Researcher: The target is an Ohr-subfamily peroxiredoxin from Deinococcus, and the binder is a 76-residue minibinder.

Target sequence: MTQELKPLFTATSLVTGGRSGDLQLGRDRTPLTLRPARTRRAGTDPEELFAAGYAACYLSALNEVADARRVRVSGAQALGQVTLNVTDAGEYILSVALHVYLPDVAHDEALDLMRAAHAVCPYSHAVRGNIEVTLVAADAPLS

Starting binder: SLLARLRKRYAKIEVLAAPIGLVPTKEGLTEHYFVVLRVVDKDAEDPDEEEYLTVAFKTEEEQDAFAAEVRAANAQ

Structure prediction before any mutation:
Amino acid sequence: MTQELKPLFTATSLVTGGRSGDLQLGRDRTPLTLRPARTRRAGTDPEELFAAGYAACYLSALNEVADARRVRVSGAQALGQVTLNVTDAGEYILSVALHVYLPDVAHDEALDLMRAAHAVCPYSHAVRGNIEVTLVAADAPLS
Amino acid sequence: SLLARLRKRYAKIEVLAAPIGLVPTKEGLTEHYFVVLRVVDKDAEDPDEEEYLTVAFKTEEEQDAFAAEVRAANAQ
Repeated sequence: MTQELKPLFTATSLVTGGRSGDLQLGRDRTPLTLRPARTRRAGTDPEELFAAGYAACYLSALNEVADARRVRVSGAQALGQVTLNVTDAGEYILSVALHVYLPDVAHDEALDLMRAAHAVCPYSHAVRGNIEVTLVAADAPLS
Repeated sequence: SLLARLRKRYAKIEVLAAPIGLVPTKEGLTEHYFVVLRVVDKDAEDPDEEEYLTVAFKTEEEQDAFAAEVRAANAQ
């Protein structure tokens, strides 16, 4: 509770309009359109952005754990699925499934790596004890 | 049934895979058996837009039974 934080870096993104609006993503201000989910309009939404960030961060954590254990995970993939839910009380809450494909890794070792990655991933740490995160060991390349 | 509930919202429910994975419980992350489905949301503006659903079961028997139920329904 009283642990001090030492900042490594800060990333910034600017949003106007919300779910129907505009996003300037990151340092390069990459323009993206924000649109409601399940519409024909081109663009993205907050759940897709959370899924992309989480999958990327999780896979990086997995690569680091594998490297420390000297396990080759060349060709590893992560697919993030973020669901927007509503509770009986009318509250909105996310849930996450992360699908991980680890070619040439036995399922038991894959699950061990996935547990270890989940323990150290900053996104996992941020949501621990709050939302459901499911980890799935895929049998084939993700698409 | 779970399939009956899914059919209220989704069309073209197809089994893509039956992998293993981890689900959070009070005891921590525990192994579960999954069925990954490819579906089309009936309310989607693009009727050809597919999405993936993941359903978790505690046992391999339940996983196998659900996958078989979906496949049998598609064979009709």

Where is the site?

Modeller: It spans a target strand around V133 to A137, strand residues L79, Q81 and H99, a helix face from H107 to H118, and an arginine-rich loop around R38. All structures and outcomes here are computed, so experiments might disagree. Each mutant changes the binder and is compared with the template, the best design so far.

Researcher: Is binding better after E31->Y?

Modeller: No, it's predicted to be far worse. Binder E31, on strand 2, lies against target L111, near the like-charged D108. Tyrosine removes that charge, yet the complex can no longer be placed reliably. The ring may be too bulky beside the helix.

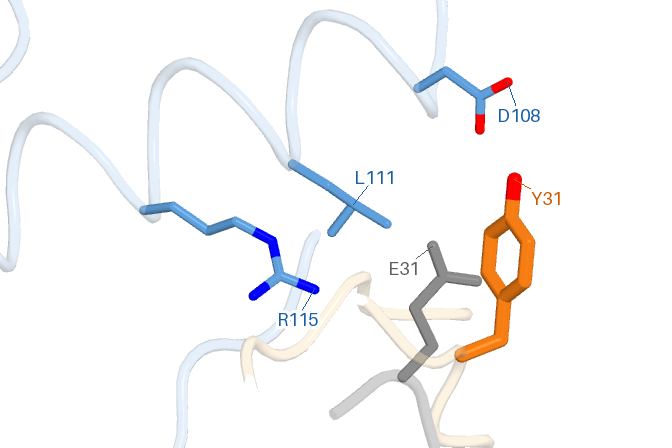
E31->Y overlaid on the earlier pose, with the old side chain gray, the new one orange, and target D108, L111 and R115 blue. Each close-up shows one of several predicted models, with close polar atoms joined by dashes; the discussion ignores those that don't recur across predictions.

Researcher: What does P19->N/D41->H/A44->S/E49->R do to the bound state?

Modeller: It's predicted to be stabilised, and this becomes the template. On binder strand 1, N19 keeps proline's contact with target V136 and adds A137. H41 trades a salt bridge to target R38 for a hydrogen bond and packing, and S44 now touches that arginine too. Binder R49 comes near the like-charged target R35. Elsewhere, binder V36 meets target H99, while target R38 gains a backbone hydrogen bond with binder E45 and is no longer near binder R9. No single mutation can take the credit.

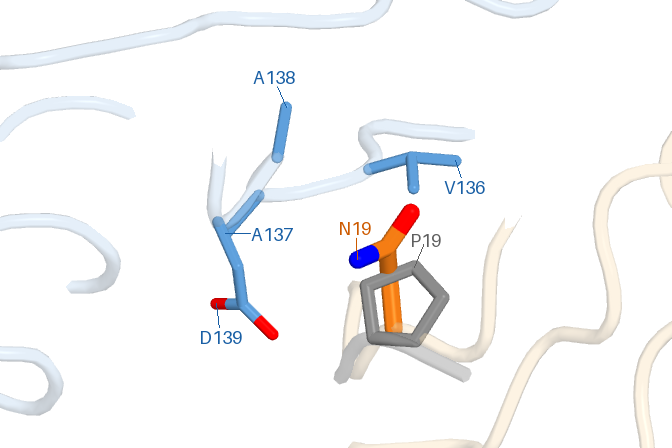
P19->N with target V136, A137, A138 and D139.

Researcher: How does L22->Y/L29->N/P47->G/E51->R alter recognition?

Modeller: Predicted recognition worsens sharply, with no dependable binding arrangement. In the template, binder L22 nestles against target L111, R115 and L135, and L29 against R115 and H118. Binder P47 skims target R40, and E51 forms a salt bridge with target R38. Replacing both leucines, loosening the loop or reversing that charge could each be costly.

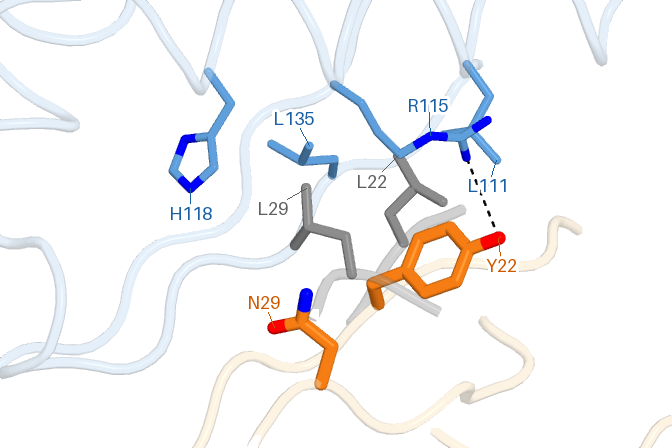
L22->Y and L29->N with target L111, R115, H118 and L135.

Researcher: Would L22->F/E31->K/E45->A leave binding unaffected?

Modeller: No, predicted binding drops steeply, and the pose becomes uncertain. Binder L22 and E31 both adjoin target L111, while E45 holds the target loop from R38 to R40. Both mutants with a ring at 22 fare badly, which suggests limited room, but neither isolates that change.

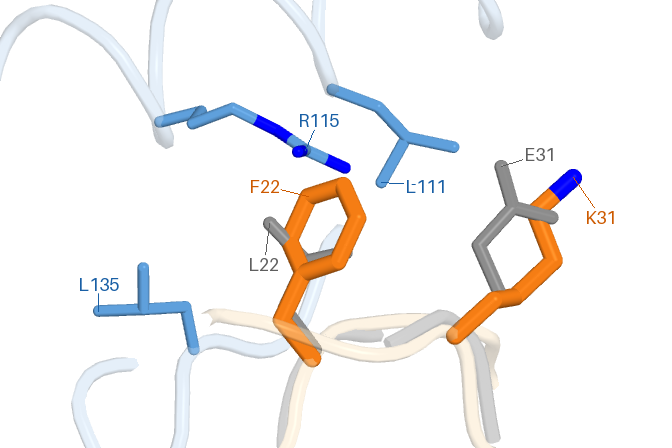
L22->F and E31->K with target L111, R115 and L135.

Researcher: What's the expected outcome of H41->Q relative to the template?

Modeller: Likely impaired. At this strand 2 position, glutamine lies against target R38 and hydrogen-bonds to it, just as histidine does, so the contacts don't explain the loss. Perhaps a rigid, flat ring suits the arginine better.

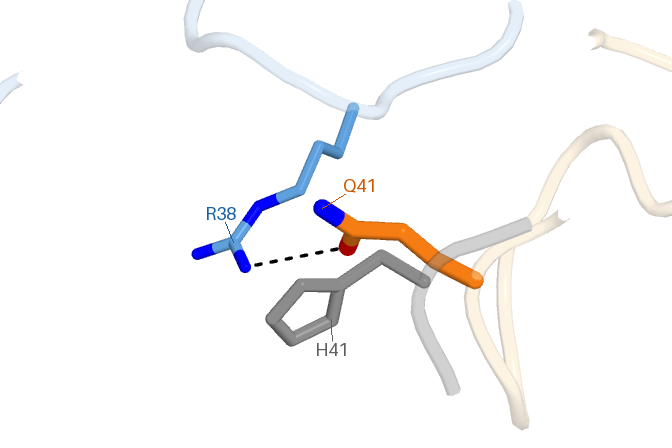
H41->Q with target R38.

Researcher: Your verdict on Y52->W: help, hindrance or neither?

Modeller: A predicted help, and it's carried forward. On binder strand 3, tyrosine only grazes target Q81 and S143. Tryptophan settles against target L79, H99 and L142, so its larger ring probably covers nonpolar surface that tyrosine leaves open.

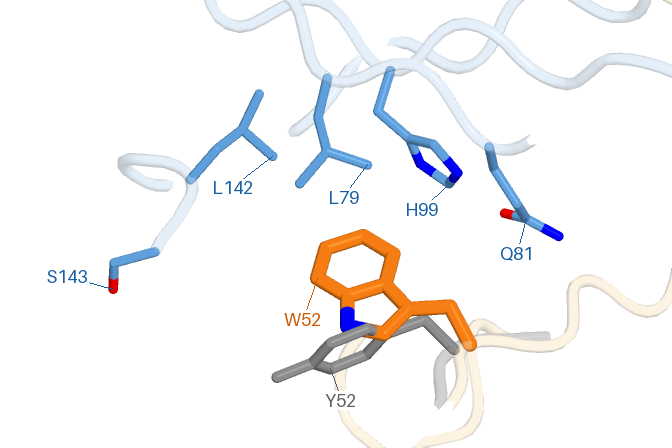
Y52->W with target L79, Q81, H99, L142 and S143.

Researcher: Does D46->K make binding better?

Modeller: No, it's modelled as worse. D46, in the binder's loop, forms a salt bridge with target R40. Lysine still touches that arginine but cannot pair with its charge, which may contribute. Binder I20 also loses contact with target H107.

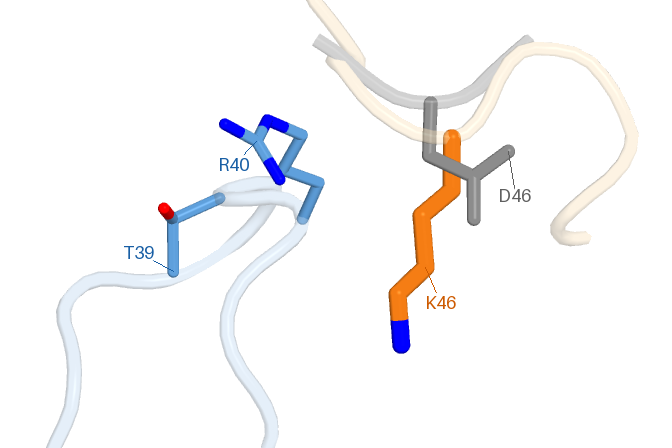
D46->K with target T39 and R40.

Researcher: How would you characterise the bound state with F34->Y?

Modeller: Strongly destabilised in the prediction, with no trustworthy pose left. Binder F34, on strand 2, rests on target T134 and V136. Tyrosine adds only a hydroxyl, so this spot may lack either room or a hydrogen-bond partner for it.

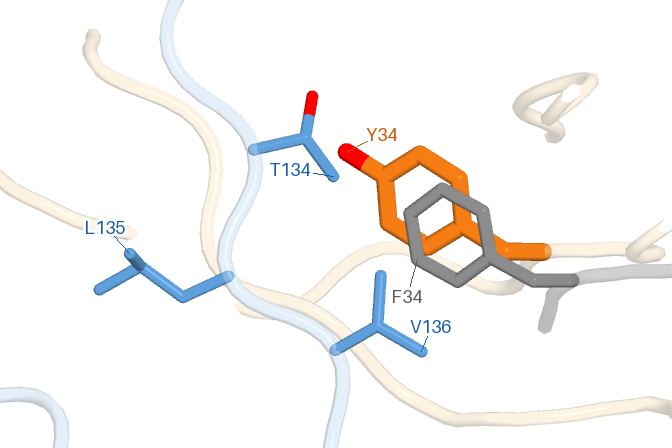
F34->Y with target T134, L135 and V136.

Researcher: Does D43->N alter recognition?

Modeller: Predicted recognition is about the same, so the template stays. This binder loop aspartate only brushes target R38, and asparagine makes no lasting contact. The charge seems to matter little here.

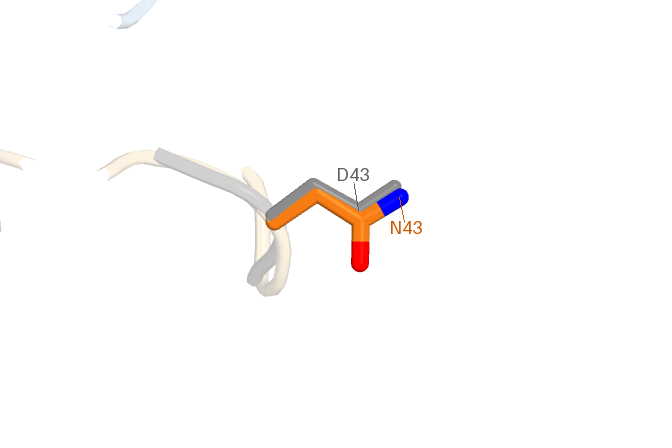
D43->N, with no target residue near enough to draw.

Researcher: Is it true that A11->S/E14->A/I20->V would leave binding unaffected?

Modeller: No, predicted binding rises, making this the template. All are on binder strand 1, where 11 and 14 stay clear of the target. V20 keeps isoleucine's contact with target H107 and backbone hydrogen bond to A137, but gives up L111. The binder's own R38 gains a hydrogen bond to the backbone of target S143. Which mutation helps is unresolved.

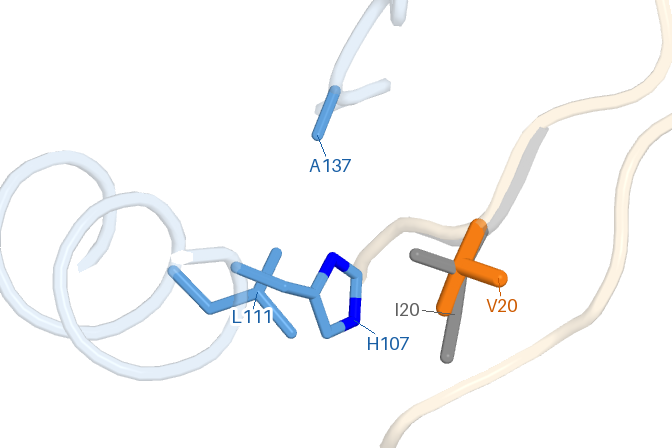
I20->V with target H107, L111 and A137.

Researcher: What's expected of R38->K in the binder?

Modeller: Likely comparable to the template, which stays. Lysine at this strand 2 position loses the hydrogen bond to target S143, so that bond appears to be worth little.

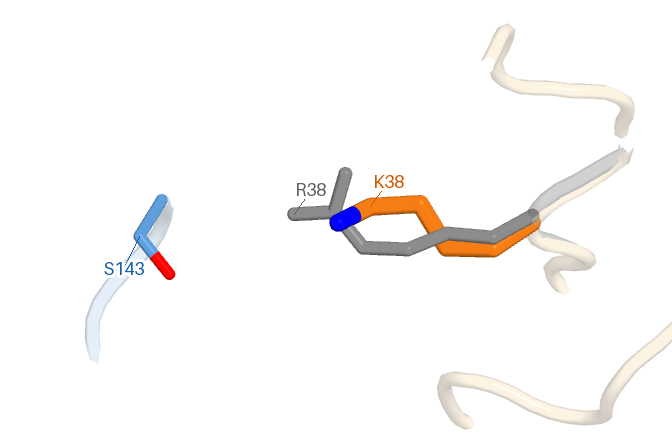
Binder R38->K with target S143.

Researcher: Is A18->V a help or a hindrance?

Modeller: Neither, really, by prediction, and it isn't kept. Both side chains, on binder strand 1, sit at the fringe of target D139. The bond from binder R38 to target S143 disappears again without evident cost.

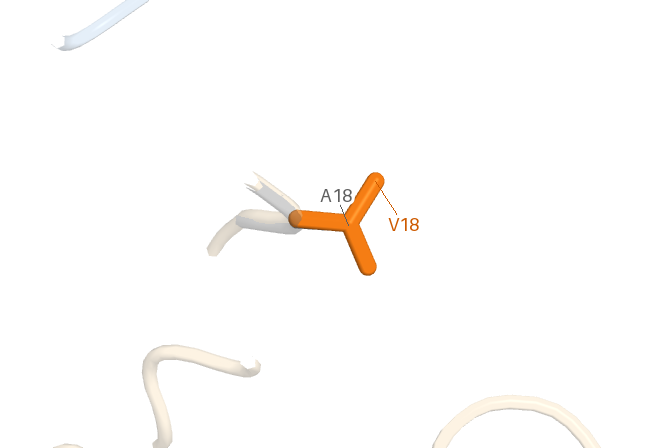
A18->V, with no target residue within drawing range.

Researcher: Is binding better after G21->Y, or not?

Modeller: It's predicted to be much worse, and the binder finds no convincing placement. Binder G21 lies close to target L111 and L135 to A137, between the residues whose backbones pair with the target strand. A large ring there probably holds the strands apart.

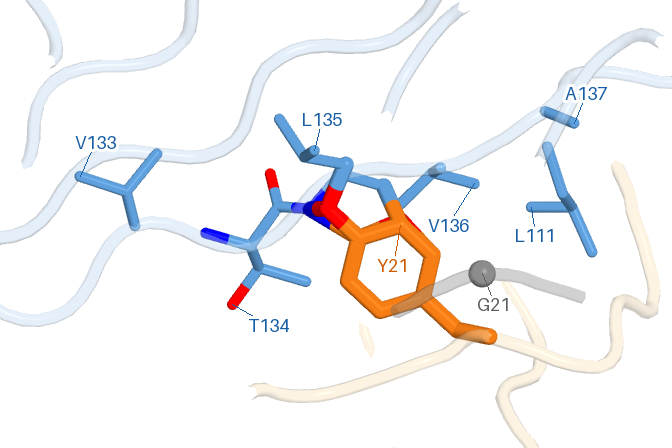
G21->Y with target L111 and V133 to A137.

Researcher: How does E45->D affect the bound state?

Modeller: It's destabilised in the model. In the binder's loop, aspartate keeps the backbone pairing with target R38, the contact with T39 and the hydrogen bond to R40's backbone. However, the bond from its own backbone to R40 goes, as do those from binder H41 to target R38 and binder R38 to target S143. The shorter side chain may pull the loop out of position.

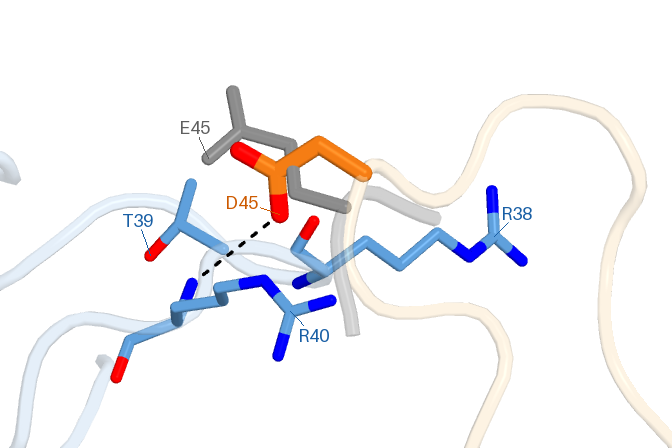
E45->D with target R38, T39 and R40.

Researcher: What happens to recognition with L29->D?

Modeller: It worsens greatly in the prediction, leaving the pose in doubt. Binder L29, on strand 2, lies along target R115 and hydrogen-bonds to it through the backbone. An acid might seem a good partner for arginine, but this result and the earlier mutant containing L29->N both suggest that a nonpolar side chain fits better.

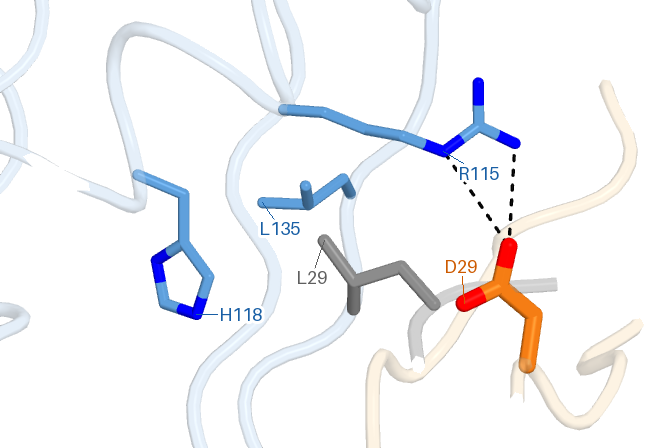
L29->D with target R115, H118 and L135.

Researcher: Would D46->E leave binding unaffected?

Modeller: No, predicted binding falls a long way. Glutamate touches target R40 as aspartate does. Binder R49 loses a hydrogen bond to target T39's backbone, while W52 gains a backbone bond to target Q81, hardly explaining so large a drop. Since lysine also loses, short length may matter here beyond charge.

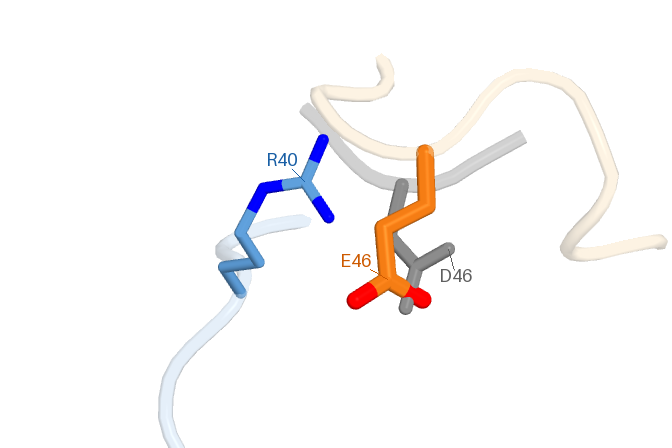
D46->E with target R40.

Researcher: How is V23->L expected to compare with the template?

Modeller: Likely improved, and it becomes the template. On binder strand 1, valine sits against target T134, whereas leucine hardly reaches it. Binder L29 also stops packing against target R115. The contacts don't account for the gain.

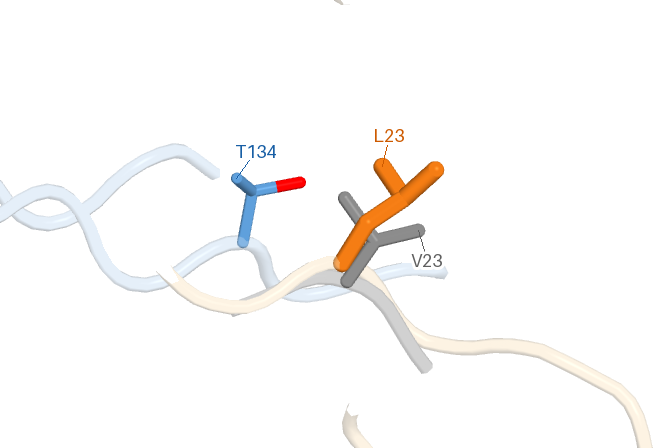
V23->L with target T134.

Researcher: And your verdict on T30->Q/D43->E/Q63->R?

Modeller: Neither help nor hindrance is predicted, so the template stays. Binder positions 30, on strand 2, and 63, on helix 2, make no sustained target contact, and E43 merely skims target R38, like aspartate. Binder P24 gains contact with target T134, to no apparent benefit.

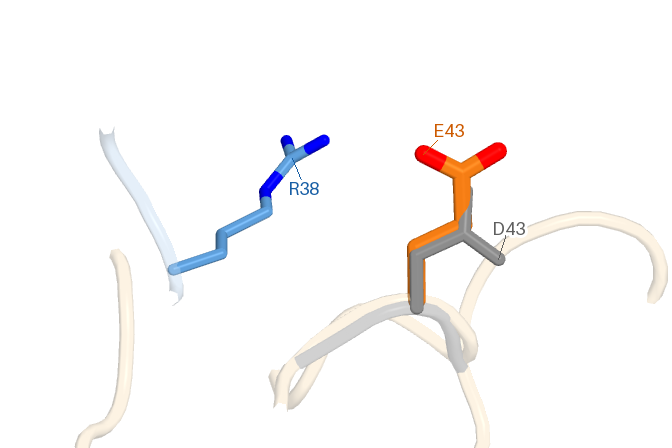
D43->E with target R38.

Researcher: Is binding better after H32->R?

Modeller: Not better; it's predicted to be about the same. Neither side chain at this strand 2 position engages the target. Binder R49 loses its hydrogen bond to target T39, so that loss alone is unlikely to explain the drop with D46->E.

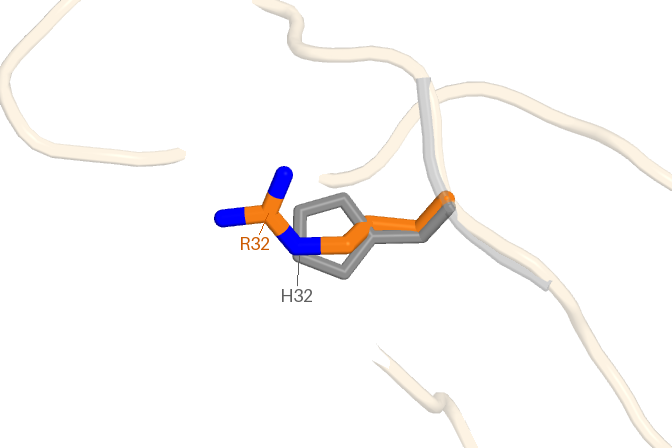
H32->R, with no target residue close enough to show.

Researcher: Which design is best overall?

Modeller: The one carrying A11->S/E14->A/P19->N/I20->V/V23->L/D41->H/A44->S/E49->R/Y52->W. It is predicted to bind far better than the start, and its interface is modelled with confidence.

Final binder: SLLARLRKRYSKIAVLAANVGLLPTKEGLTEHYFVVLRVVHKDSEDPDREEWLTVAFKTEEEQDAFAAEVRAANAQ

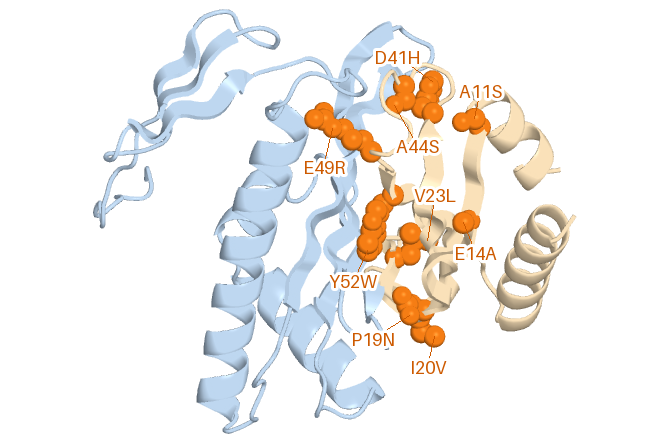
The final complex, with the target pale blue, the binder pale orange, and side chains that differ from the start as orange spheres.

Researcher: So what does this target want from a binder?

Modeller: The predictions favor a closely paired strand, with the backbones of binder V20 and L22 bonded to target A137 and L135, and glycine between them. Around it, they favor leucine at binder 22 and 29 near target R115, leucine at 23, phenylalanine at 34 over target T134 and V136, and glutamate retained at 31.

By target L79, Q81 and H99, they favor a large aromatic, binder W52, alongside nonpolar V36 and hydrogen-bonding T54. At the target's arginine loop, they favor H41, a full-length glutamate at 45 and a short aspartate at 46, with binder E51 supplying a salt bridge to target R38.

Binder positions 18, 30, 32, 38, 43 and 63 tolerate the changes tried. The predictions argue against tyrosine at 21, 31 or 34, an acid at 29 and, less certainly, rings at 22. They also warn against swapping aspartate and glutamate at 45 or 46, where keeping the charge is not enough.